# Designing a minibinder against the SCO4402 family protein from *Paracidovorax avenae*, one substitution at a time

The target is the SCO4402 family protein from *Paracidovorax avenae*; the chain used here may be a single domain of it.

Target sequence: MSERIFKYPFLRRELLMCVQALSDKDYQREAWVNRKFPPGIEWDSLSVAVNFLFNDSGLSDDPAGAVGLFLLENEMDGIIEIMRRMDIIFEKYGDHCSDLDYISRPEWNDVIMSAKSLLALMVENNEKYKFDPSRVD

Starting binder, a 66-residue minibinder: MRRRRYPANDPRAIILPAFRLVAEYARRGMPPDLLEEILETLEEFREKDPEAYEEALEEFREQYLR

In silico complex, binder last:
């Protein structure tokens, strides 16, 4: 009957891309600040991850609702922690700083470390459940 | 300003990010089969829940397309 672990694989792929970007300070510096994008990406910024996590997907209010759609239950704590740490920065410095300003703050290292931890878990889960992020289905 | 946030399993919390991804497709270098899946998902919602589809589309237009 159900052949897919995630009901909406495209959202899983977008979440993975957001978490991967948040986990990689060199990428943030090169893409978000220096506008030097890797092959296959013409544009990216912190706002892409913020829009997906906080504005579009409902993850900030109800991450449990995403379980089975594009998240696994054991990934919820990691999503919550990343967003909590980002909120600390937005509350302290405001919502209107440049990407360079945000990634230069000392608190941003906590966001990166949480994103690295979640990414490792998501990659392990993708392998365990045979989800290929390079394929939509 | 007083926009309600949708639970993550609400159709509009699926449709809204789908619209944003389609709108950003060329900028982000999305593979064609990914775009096709997103469009199929949007059409399923348009057929099965047109009210949620139209609400999410209107919210997307107000916030993204300027």
């Amino acid at each position: 009957m159900s052949e897919r672990i995630f009901k909406y694989p495209f959202l899983r792929r977008e979440l993975l891309m957001c978490v991967q970007a948040l986990s990689d300070k060199d990428y943030q510096r090169e893409a978000w600040v220096n506008r030097k994008f890797p092959p296959g990406i013409e544009w990216d910024s912190l706002s892409v991850a913020v829009n997906f996590l906080f504005n579009d997907s409902g993850l900030s209010d109800d991450p449990a609702g995403a379980v089975g759609l594009f998240l696994l239950e054991n990934e919820m704590d990691g999503i919550i922690e990343i967003m909590r740490r980002m909120d600390i920065i937005f509350e302290k410095y405001g919502d209107h700083c440049s990407d360079l300003d945000y990634i230069s703050r000392p608190e941003w290292n906590d966001v990166i470390m949480s994103a690295k931890s979640l990414l490792a878990l998501m990659v392990e889960n993708n392998e365990k459940y045979k989800f290929d992020p390079s394929r939509v289905d | 300003m007083r926009r309600r946030r949708y639970p993550a399993n609400d159709p509009r919390a699926i449709i809204l990010p789908a619209f944003r991804l389609v709108a950003e497709y060329a900028r982000r270098g999305m593979p064609p089969d990914l775009l096709e899946e997103i469009l199929e998902t949007l059409e399923e919602f348009r057929e099965k829940d047109p009210e949620a589809y139209e609400e999410a589309l209107e919210e997307f237009r107000e916030q993204y397309l300027r």

Every structure and every binding outcome below was computed, and none has been measured in a laboratory.

## 1. G29->L + E37->I

Change: G29->L and E37->I, made together on the starting design. Predicted effect on the binder's hold on the target: looser. The starting design remains the parent.

G29 sits in the binder's loop between its first two helices, where it only grazes the target's G40. As leucine, it rests properly against G40. E37, on the second helix, begins with a salt bridge to the target's R4 and also lies against F10 and V136. Isoleucine keeps only the V136 contact. An oily side chain cannot pair with a positive charge, so the lost salt bridge may be part of the cost, though the two substitutions were not tested apart.

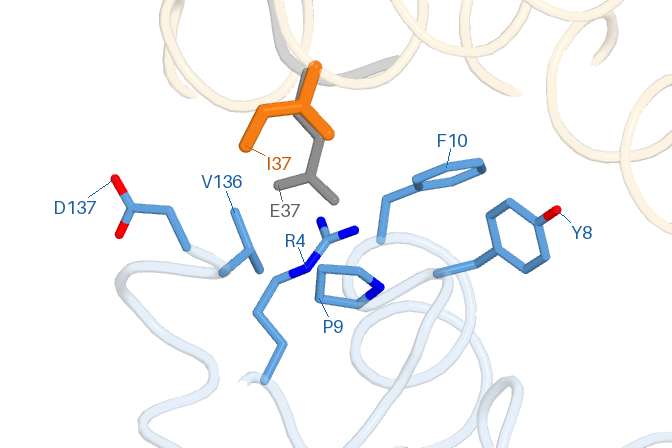
Close-up of E37->I, with the old side chain in gray, the new one in orange and target residues including R4, F10 and V136 in blue. Each close-up shows one of several predicted models, with close polar atoms joined by dashes; a bond that most other predictions lack is treated as absent in the text.

## 2. A8->N + R27->K

A8->N with R27->K — the computed call: no difference. The parent stays as it was.

A8 lies in the binder's leading loop, tucked against the target's G58, G65 and A66, while its backbone hydrogen-bonds to D62. Asparagine brings a polar side chain that hydrogen-bonds to D62 itself and to that residue's backbone, but it keeps only G65 among the earlier packing contacts. R27, near the end of the first helix, leans on the target's W43, and lysine does too, although the backbone hydrogen bonds from this position to E42 and W43 disappear. The whole binder also shifts slightly on the target. New polar contacts may simply be offsetting lost packing.

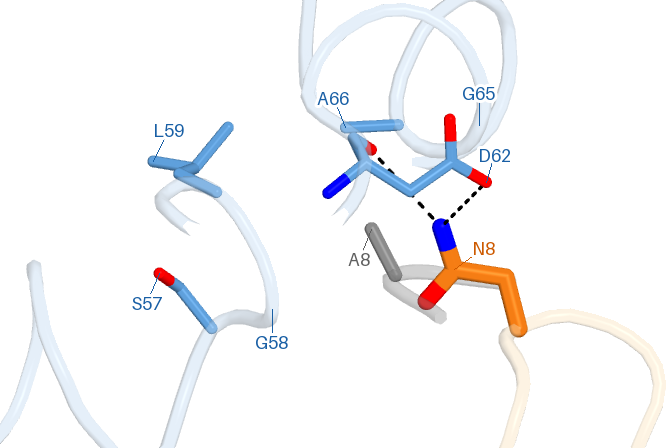
Close-up of A8->N, with target residues including G58, D62, G65 and A66.

## 3. R20->H

What R20->H does to predicted binding is leave it as is, and the parent is kept.

R20 is on the first helix, facing the target's D56. It forms a salt bridge there and also packs against N51. Histidine is shorter and usually carries less positive charge. It exchanges the salt bridge for a hydrogen bond to D56 and gives up N51. Elsewhere, the binder's Q63 gains a hydrogen bond to D56, while A8 loses its backbone bond to D62. A polar partner for D56 survives the change, which may be why the model sees little to choose between the two.

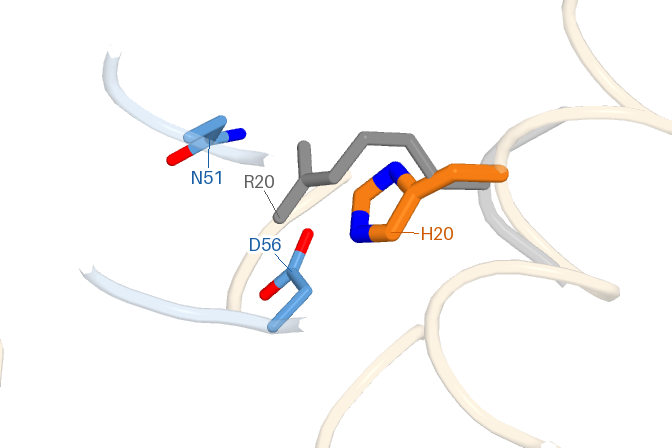
Close-up of R20->H, with the target's N51 and D56.

## 4. Y6->Q + A8->H

The model suggests that Y6->Q and A8->H together leave affinity for the target lower than before. The parent does not change.

Both positions are in the leading loop. Y6 makes only marginal contact with the target's G58, and glutamine is just as marginal beside D61. Position 8 changes more. The histidine side chain hydrogen-bonds to the backbones of S57 and D62 and packs around G58, D62, G65 and A66. On paper, that is a richer set of contacts than alanine had. Against it, R5 loses its salt bridge with D61, N9 comes away from G65 and R20 from N51. Histidine is much bulkier than alanine, so it may be disturbing its neighbors, but the pair was not separated and the contacts do not settle the matter.

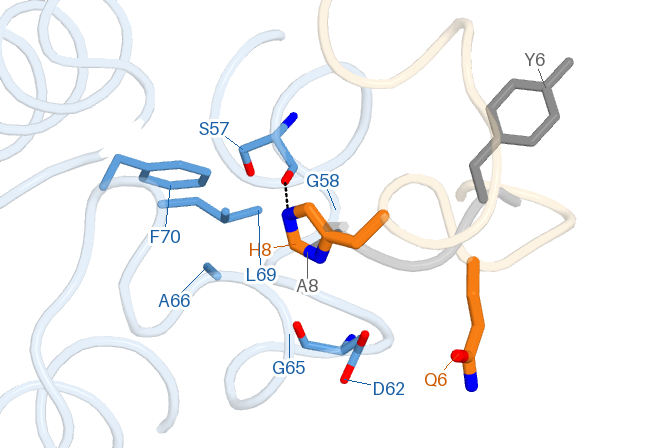
Close-up of Y6->Q and A8->H, with target residues including S57, G58, D62, G65 and A66.

## 5. N9->G

Change: N9->G. Predicted effect on the binder's hold on the target: tighter. This design becomes the new parent.

N9 follows A8 in the leading loop and packs against the target's G65. Glycine has no side chain to offer, so it merely brushes G65 and L69. The gains appear at the very start of the binder, where M1 now reaches V50 and F90 and its backbone hydrogen-bonds to N55. There are losses as well: R5's salt bridge with D61, A8's backbone bond to D62 and its contact with A66. One inference is that the smaller, more flexible residue lets the leading segment settle differently, since the contacts at position 9 itself only shrink.

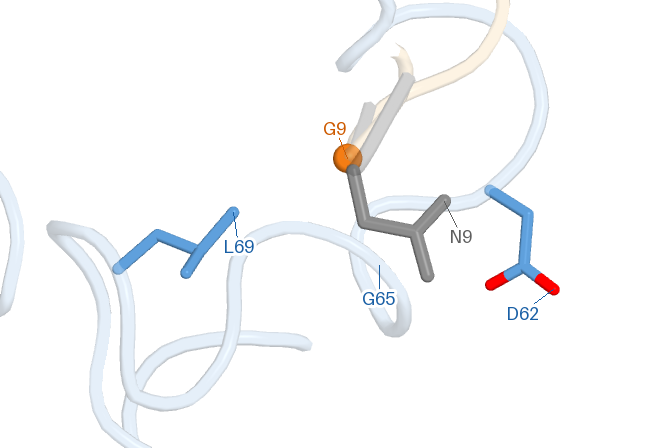
Close-up of N9->G, with the target's D62, G65 and L69.

## 6. R28->K + I38->V

R28->K with I38->V — the computed call: worse. The N9->G design remains the parent.

R28 ends the first helix and forms a salt bridge with the target's E14. Lysine, also positively charged, keeps that bridge and adds packing against M17 and V48. I38, on the second helix, rests on the target's F10, and so does valine. Nothing in these contacts accounts for the drop. Valine is smaller than isoleucine and may cover F10 less fully, but that is only a guess, and the substitutions were not tried singly.

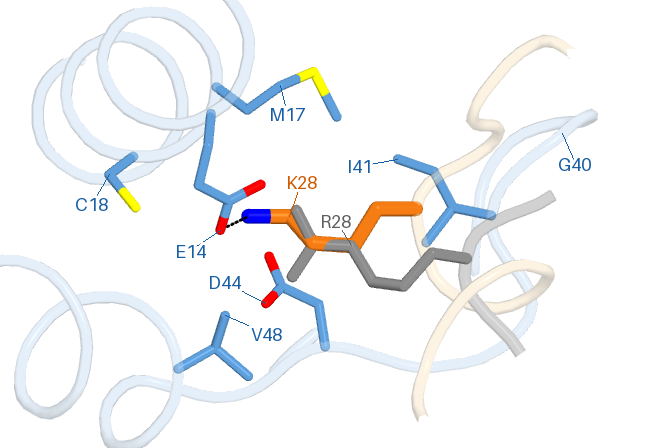
Close-up of R28->K, with target residues including E14, M17 and V48.

## 7. A13->M

What A13->M does to predicted binding is strengthen it. The design is carried forward as the parent.

A13 sits at the start of the first helix, where its small side chain touches only the target's S57. Methionine is longer and oily. It still meets S57, and now extends over G58, G65, A66 and F70. Next to it, I14 picks up L69 and F70. The binder's first residues rearrange too: M1 loses its backbone hydrogen bond to N55, and the salt bridge to D87 passes from R2 to R3. The likely reason for the gain is size, because a longer nonpolar side chain can cover a patch that alanine leaves open.

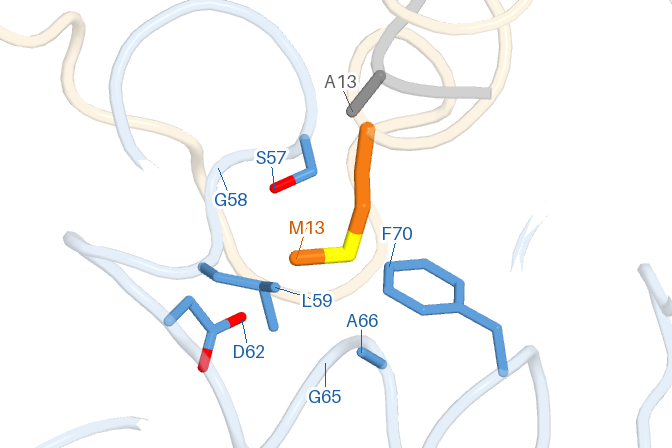
Close-up of A13->M, with target residues including S57, G58, G65, A66 and F70.

## 8. F45->A

The model suggests that F45->A leaves affinity for the target far lower than before. The parent stays in place.

F45 is on the second helix, with its ring packed against the target's Y8. Alanine is too small to keep any steady contact with the target. Two changes appear elsewhere: R5 regains its salt bridge with D61, and K48 ends up near the target's K7, where like charges would repel. This substitution was made alone, so the large predicted loss belongs to it. The simplest reading is that Y8 needs a large aromatic partner here, and alanine leaves it uncovered.

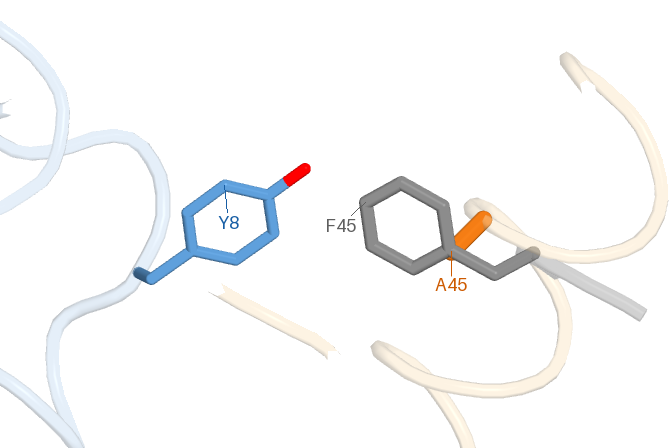
Close-up of F45->A, with the target's Y8.

## 9. M13->Y + L16->W

Change: M13->Y and L16->W. Predicted effect on the binder's hold on the target: neither tighter nor looser. The parent keeps its place.

Both residues are on the first helix. M13 spreads over S57, G58, G65, A66 and F70. Tyrosine keeps S57 and G58 and adds D61, but leaves the other three. L16 packs against the target's D56, and tryptophan does the same despite its size. Away from these positions, M1 leaves F90, I14 leaves L69 and R3 loses its salt bridge with D87. Tyrosine is also large, so it may make up for the contacts it drops, though a balance between the two substitutions is equally possible.

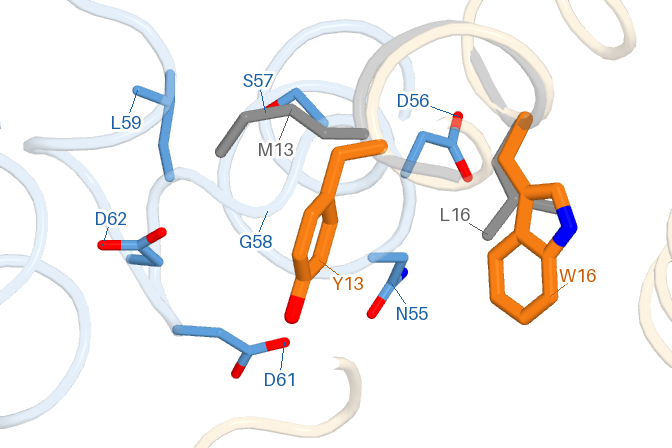
Close-up of M13->Y and L16->W, with target residues including D56, S57, G58 and D61.

## 10. P17->A + L34->W

P17->A with L34->W — the computed call: better. This pair is carried into the new parent.

P17, on the first helix, packs against the target's L11, F52, D56 and S57. Alanine is smaller and only skims L11 and D56. L34, on the second helix, barely reaches F10, R13 and V136. Tryptophan packs firmly on R13, M17 and S134, and its side chain hydrogen-bonds to the backbone of S134. A8 also settles back against G58, G65 and A66, while M13 gives up G65 and A66. Tryptophan's broad surface is a plausible source of the gain, since position 17 loses contact, but the two changes were never tested apart.

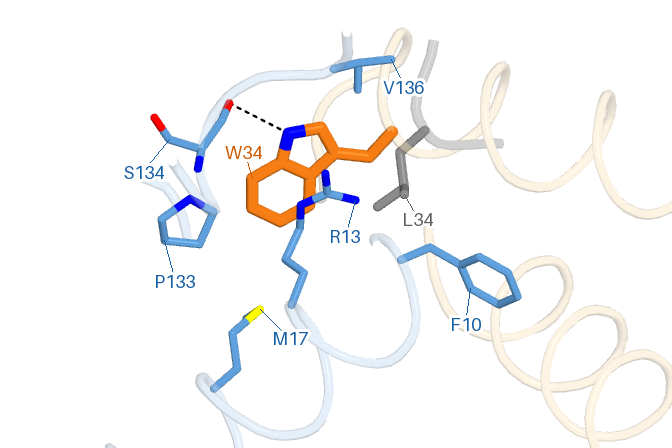
Close-up of L34->W, with target residues including R13, M17, S134 and V136.

## 11. A17->V + L21->F

What A17->V and L21->F do together to predicted binding is weaken it. The parent is unchanged.

Valine at position 17 packs on L11 and D56, which alanine only skimmed. L21, further along the first helix, lies against the target's F10 and E14, and phenylalanine holds the same two. Locally, then, nothing is lost. The losses lie elsewhere: A8 leaves A66, M30 leaves M17, and R28's backbone hydrogen bond to E42 breaks. Both new side chains are bulkier, so crowding along this helix is a possible cause, but not one the contacts prove.

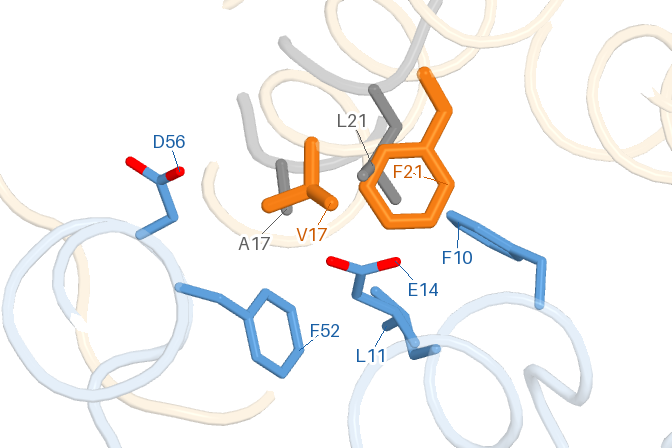
Close-up of A17->V and L21->F, with target residues including F10, L11, E14 and D56.

## 12. R3->M

The model suggests that R3->M leaves affinity for the target where it was. The parent stays.

R3 belongs to the leading loop and hardly touches the target's N55. Methionine has no steady contact with the target at all. With so little interaction at the outset, there was probably little to lose.

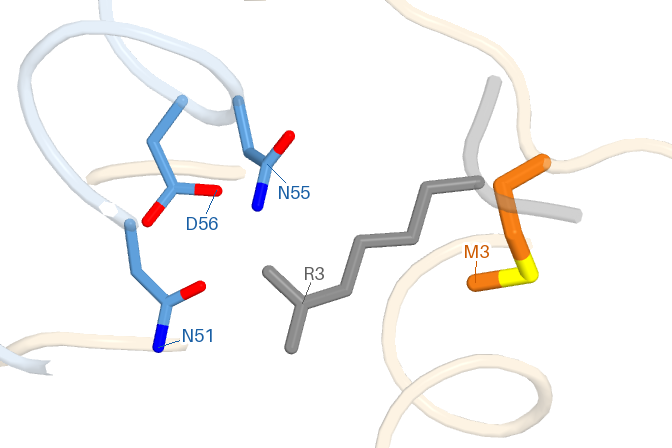
Close-up of R3->M, with the target's N51, N55 and D56.

## 13. R27->K

Change: R27->K, this time alone. Predicted effect on the binder's hold on the target: neither tighter nor looser. The parent stays.

Arginine at this position packs on the target's W43, and lysine does likewise. Both are long and positively charged, which probably explains why they are interchangeable here.

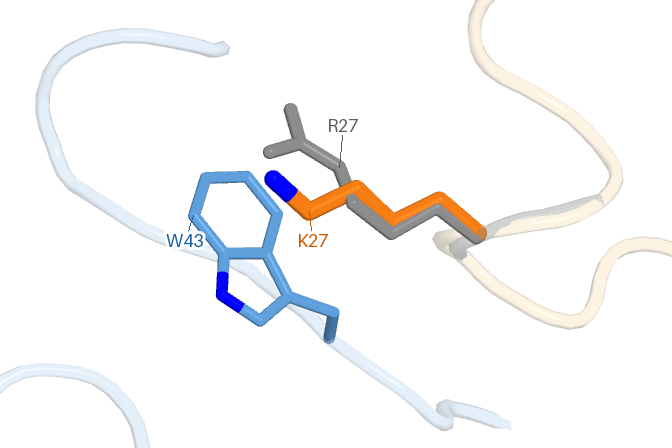
Close-up of R27->K, with the target's W43.

## 14. R20->M

R20->M — the computed call: no difference. The parent is retained.

R20 again pairs with the target's D56 through a salt bridge and packing. Methionine is uncharged, so the bridge goes, but it is long enough to keep packing on D56. Histidine was also neutral here, which suggests that the charge pair adds little to the prediction.

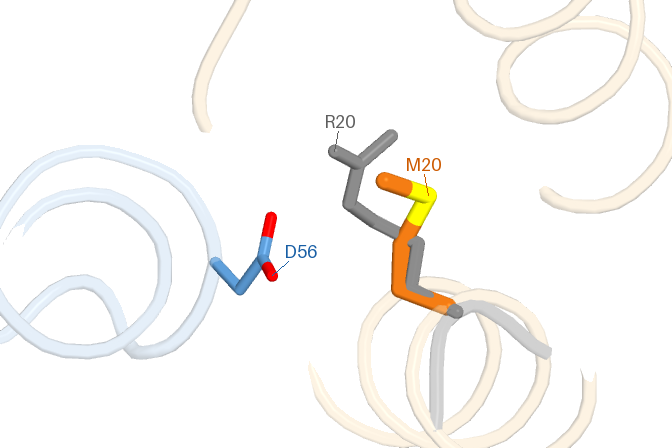
Close-up of R20->M, with the target's D56.

## 15. G29->R

What G29->R does to predicted binding is weaken it, and by a wide margin. The parent is kept.

G29, in the loop between the helices, skims the target's G40 and E42. Arginine packs on E42 and forms a salt bridge with it, and E37 gains one with R4. Even so, M30 loses M17, and W34 loses its hydrogen bond to the backbone of S134. The new charge pairs would suggest the opposite result, so the contacts do not explain its size. Perhaps this tight spot has no room for a long side chain.

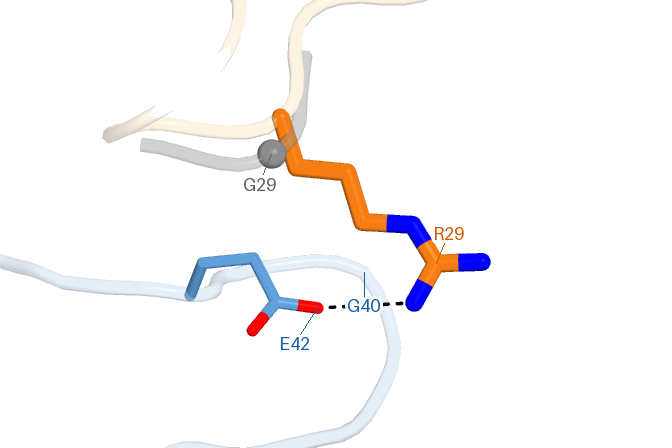
Close-up of G29->R, with the target's G40 and E42.

## 16. A17->E + W34->Y

The model suggests that A17->E and W34->Y together leave affinity for the target much lower than before. The parent is not replaced.

Glutamate at position 17 packs on L11 and F52, but its negative charge sits close to the target's E14 and D56, which are negative too. Tyrosine at position 34 keeps R13, gains V136 and hydrogen-bonds through its side chain to the backbone of P133, yet it gives up M17 and S134. Repulsion between like charges is a likely contributor. How much the loss of tryptophan adds cannot be told from this pair.

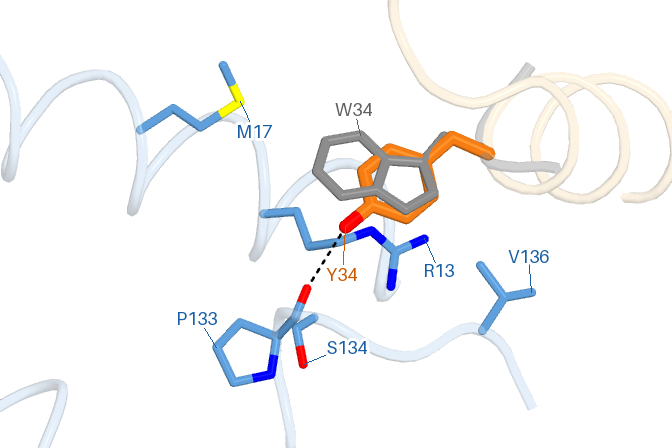
Close-up of W34->Y, with target residues including R13, M17, P133, S134 and V136.

## The final design

The best design overall is the one that carries N9->G, A13->M, P17->A and L34->W. It is predicted to bind far better than the starting design, and its modelled interface is a confident one.

Final binder sequence: MRRRRYPAGDPRMIILAAFRLVAEYARRGMPPDWLEEILETLEEFREKDPEAYEEALEEFREQYLR

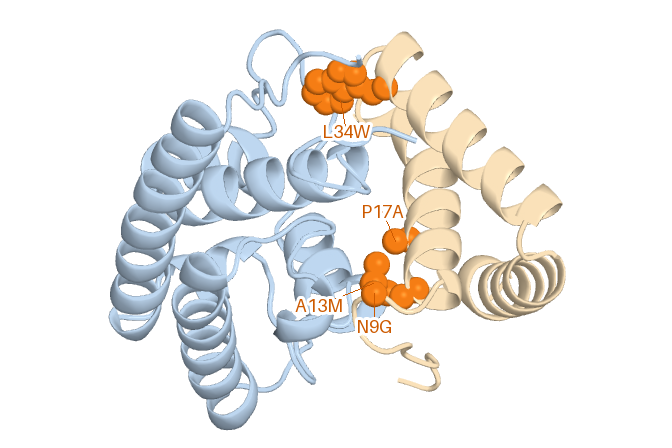
The whole final complex, with the target in pale blue, the binder in pale orange and the side chains that differ from the start shown as orange spheres.

## What this target wants from a binder

The predictions favor a binder whose two helices cover the target's oily surface around Y8, F10 and L11. The clearest single requirement is a large aromatic side chain at position 45, against Y8. I14, A18, L21, I38 and T41 fill in around it, and the pairs that altered L21 or I38 both came out worse, though neither position was tested alone.

At position 13, a long side chain that reaches over S57 and its neighbors is favored over alanine. Methionine is the tested choice, and tyrosine held level when paired with a change at 16. Position 34 seems to suit tryptophan, which packs on R13, M17 and S134, but its benefit was never separated from that of P17->A. Position 17 looks best kept small and uncharged: the pairs that put valine or glutamate there both lost ground, and a negative charge beside E14 and D56 is a poor match on general grounds.

In the leading loop, glycine is favored at position 9. Small alanine is a sound choice at position 8, where asparagine brought no gain and histidine came with a loss, each alongside another change. Glycine is also the safer choice at position 29, since arginine there was strongly disfavored despite its new salt bridge.

Charge matters less evenly. Position 20 tolerates arginine, histidine or methionine against D56, position 27 accepts arginine or lysine against W43, and position 3 is free to vary. A negative residue at 37, close to R4 and R13, is worth keeping, though the evidence comes from a pair. The broader lesson is that a new contact, even a salt bridge, does not guarantee a better prediction. What the model rewards most consistently here is a side chain of the right size in the right place.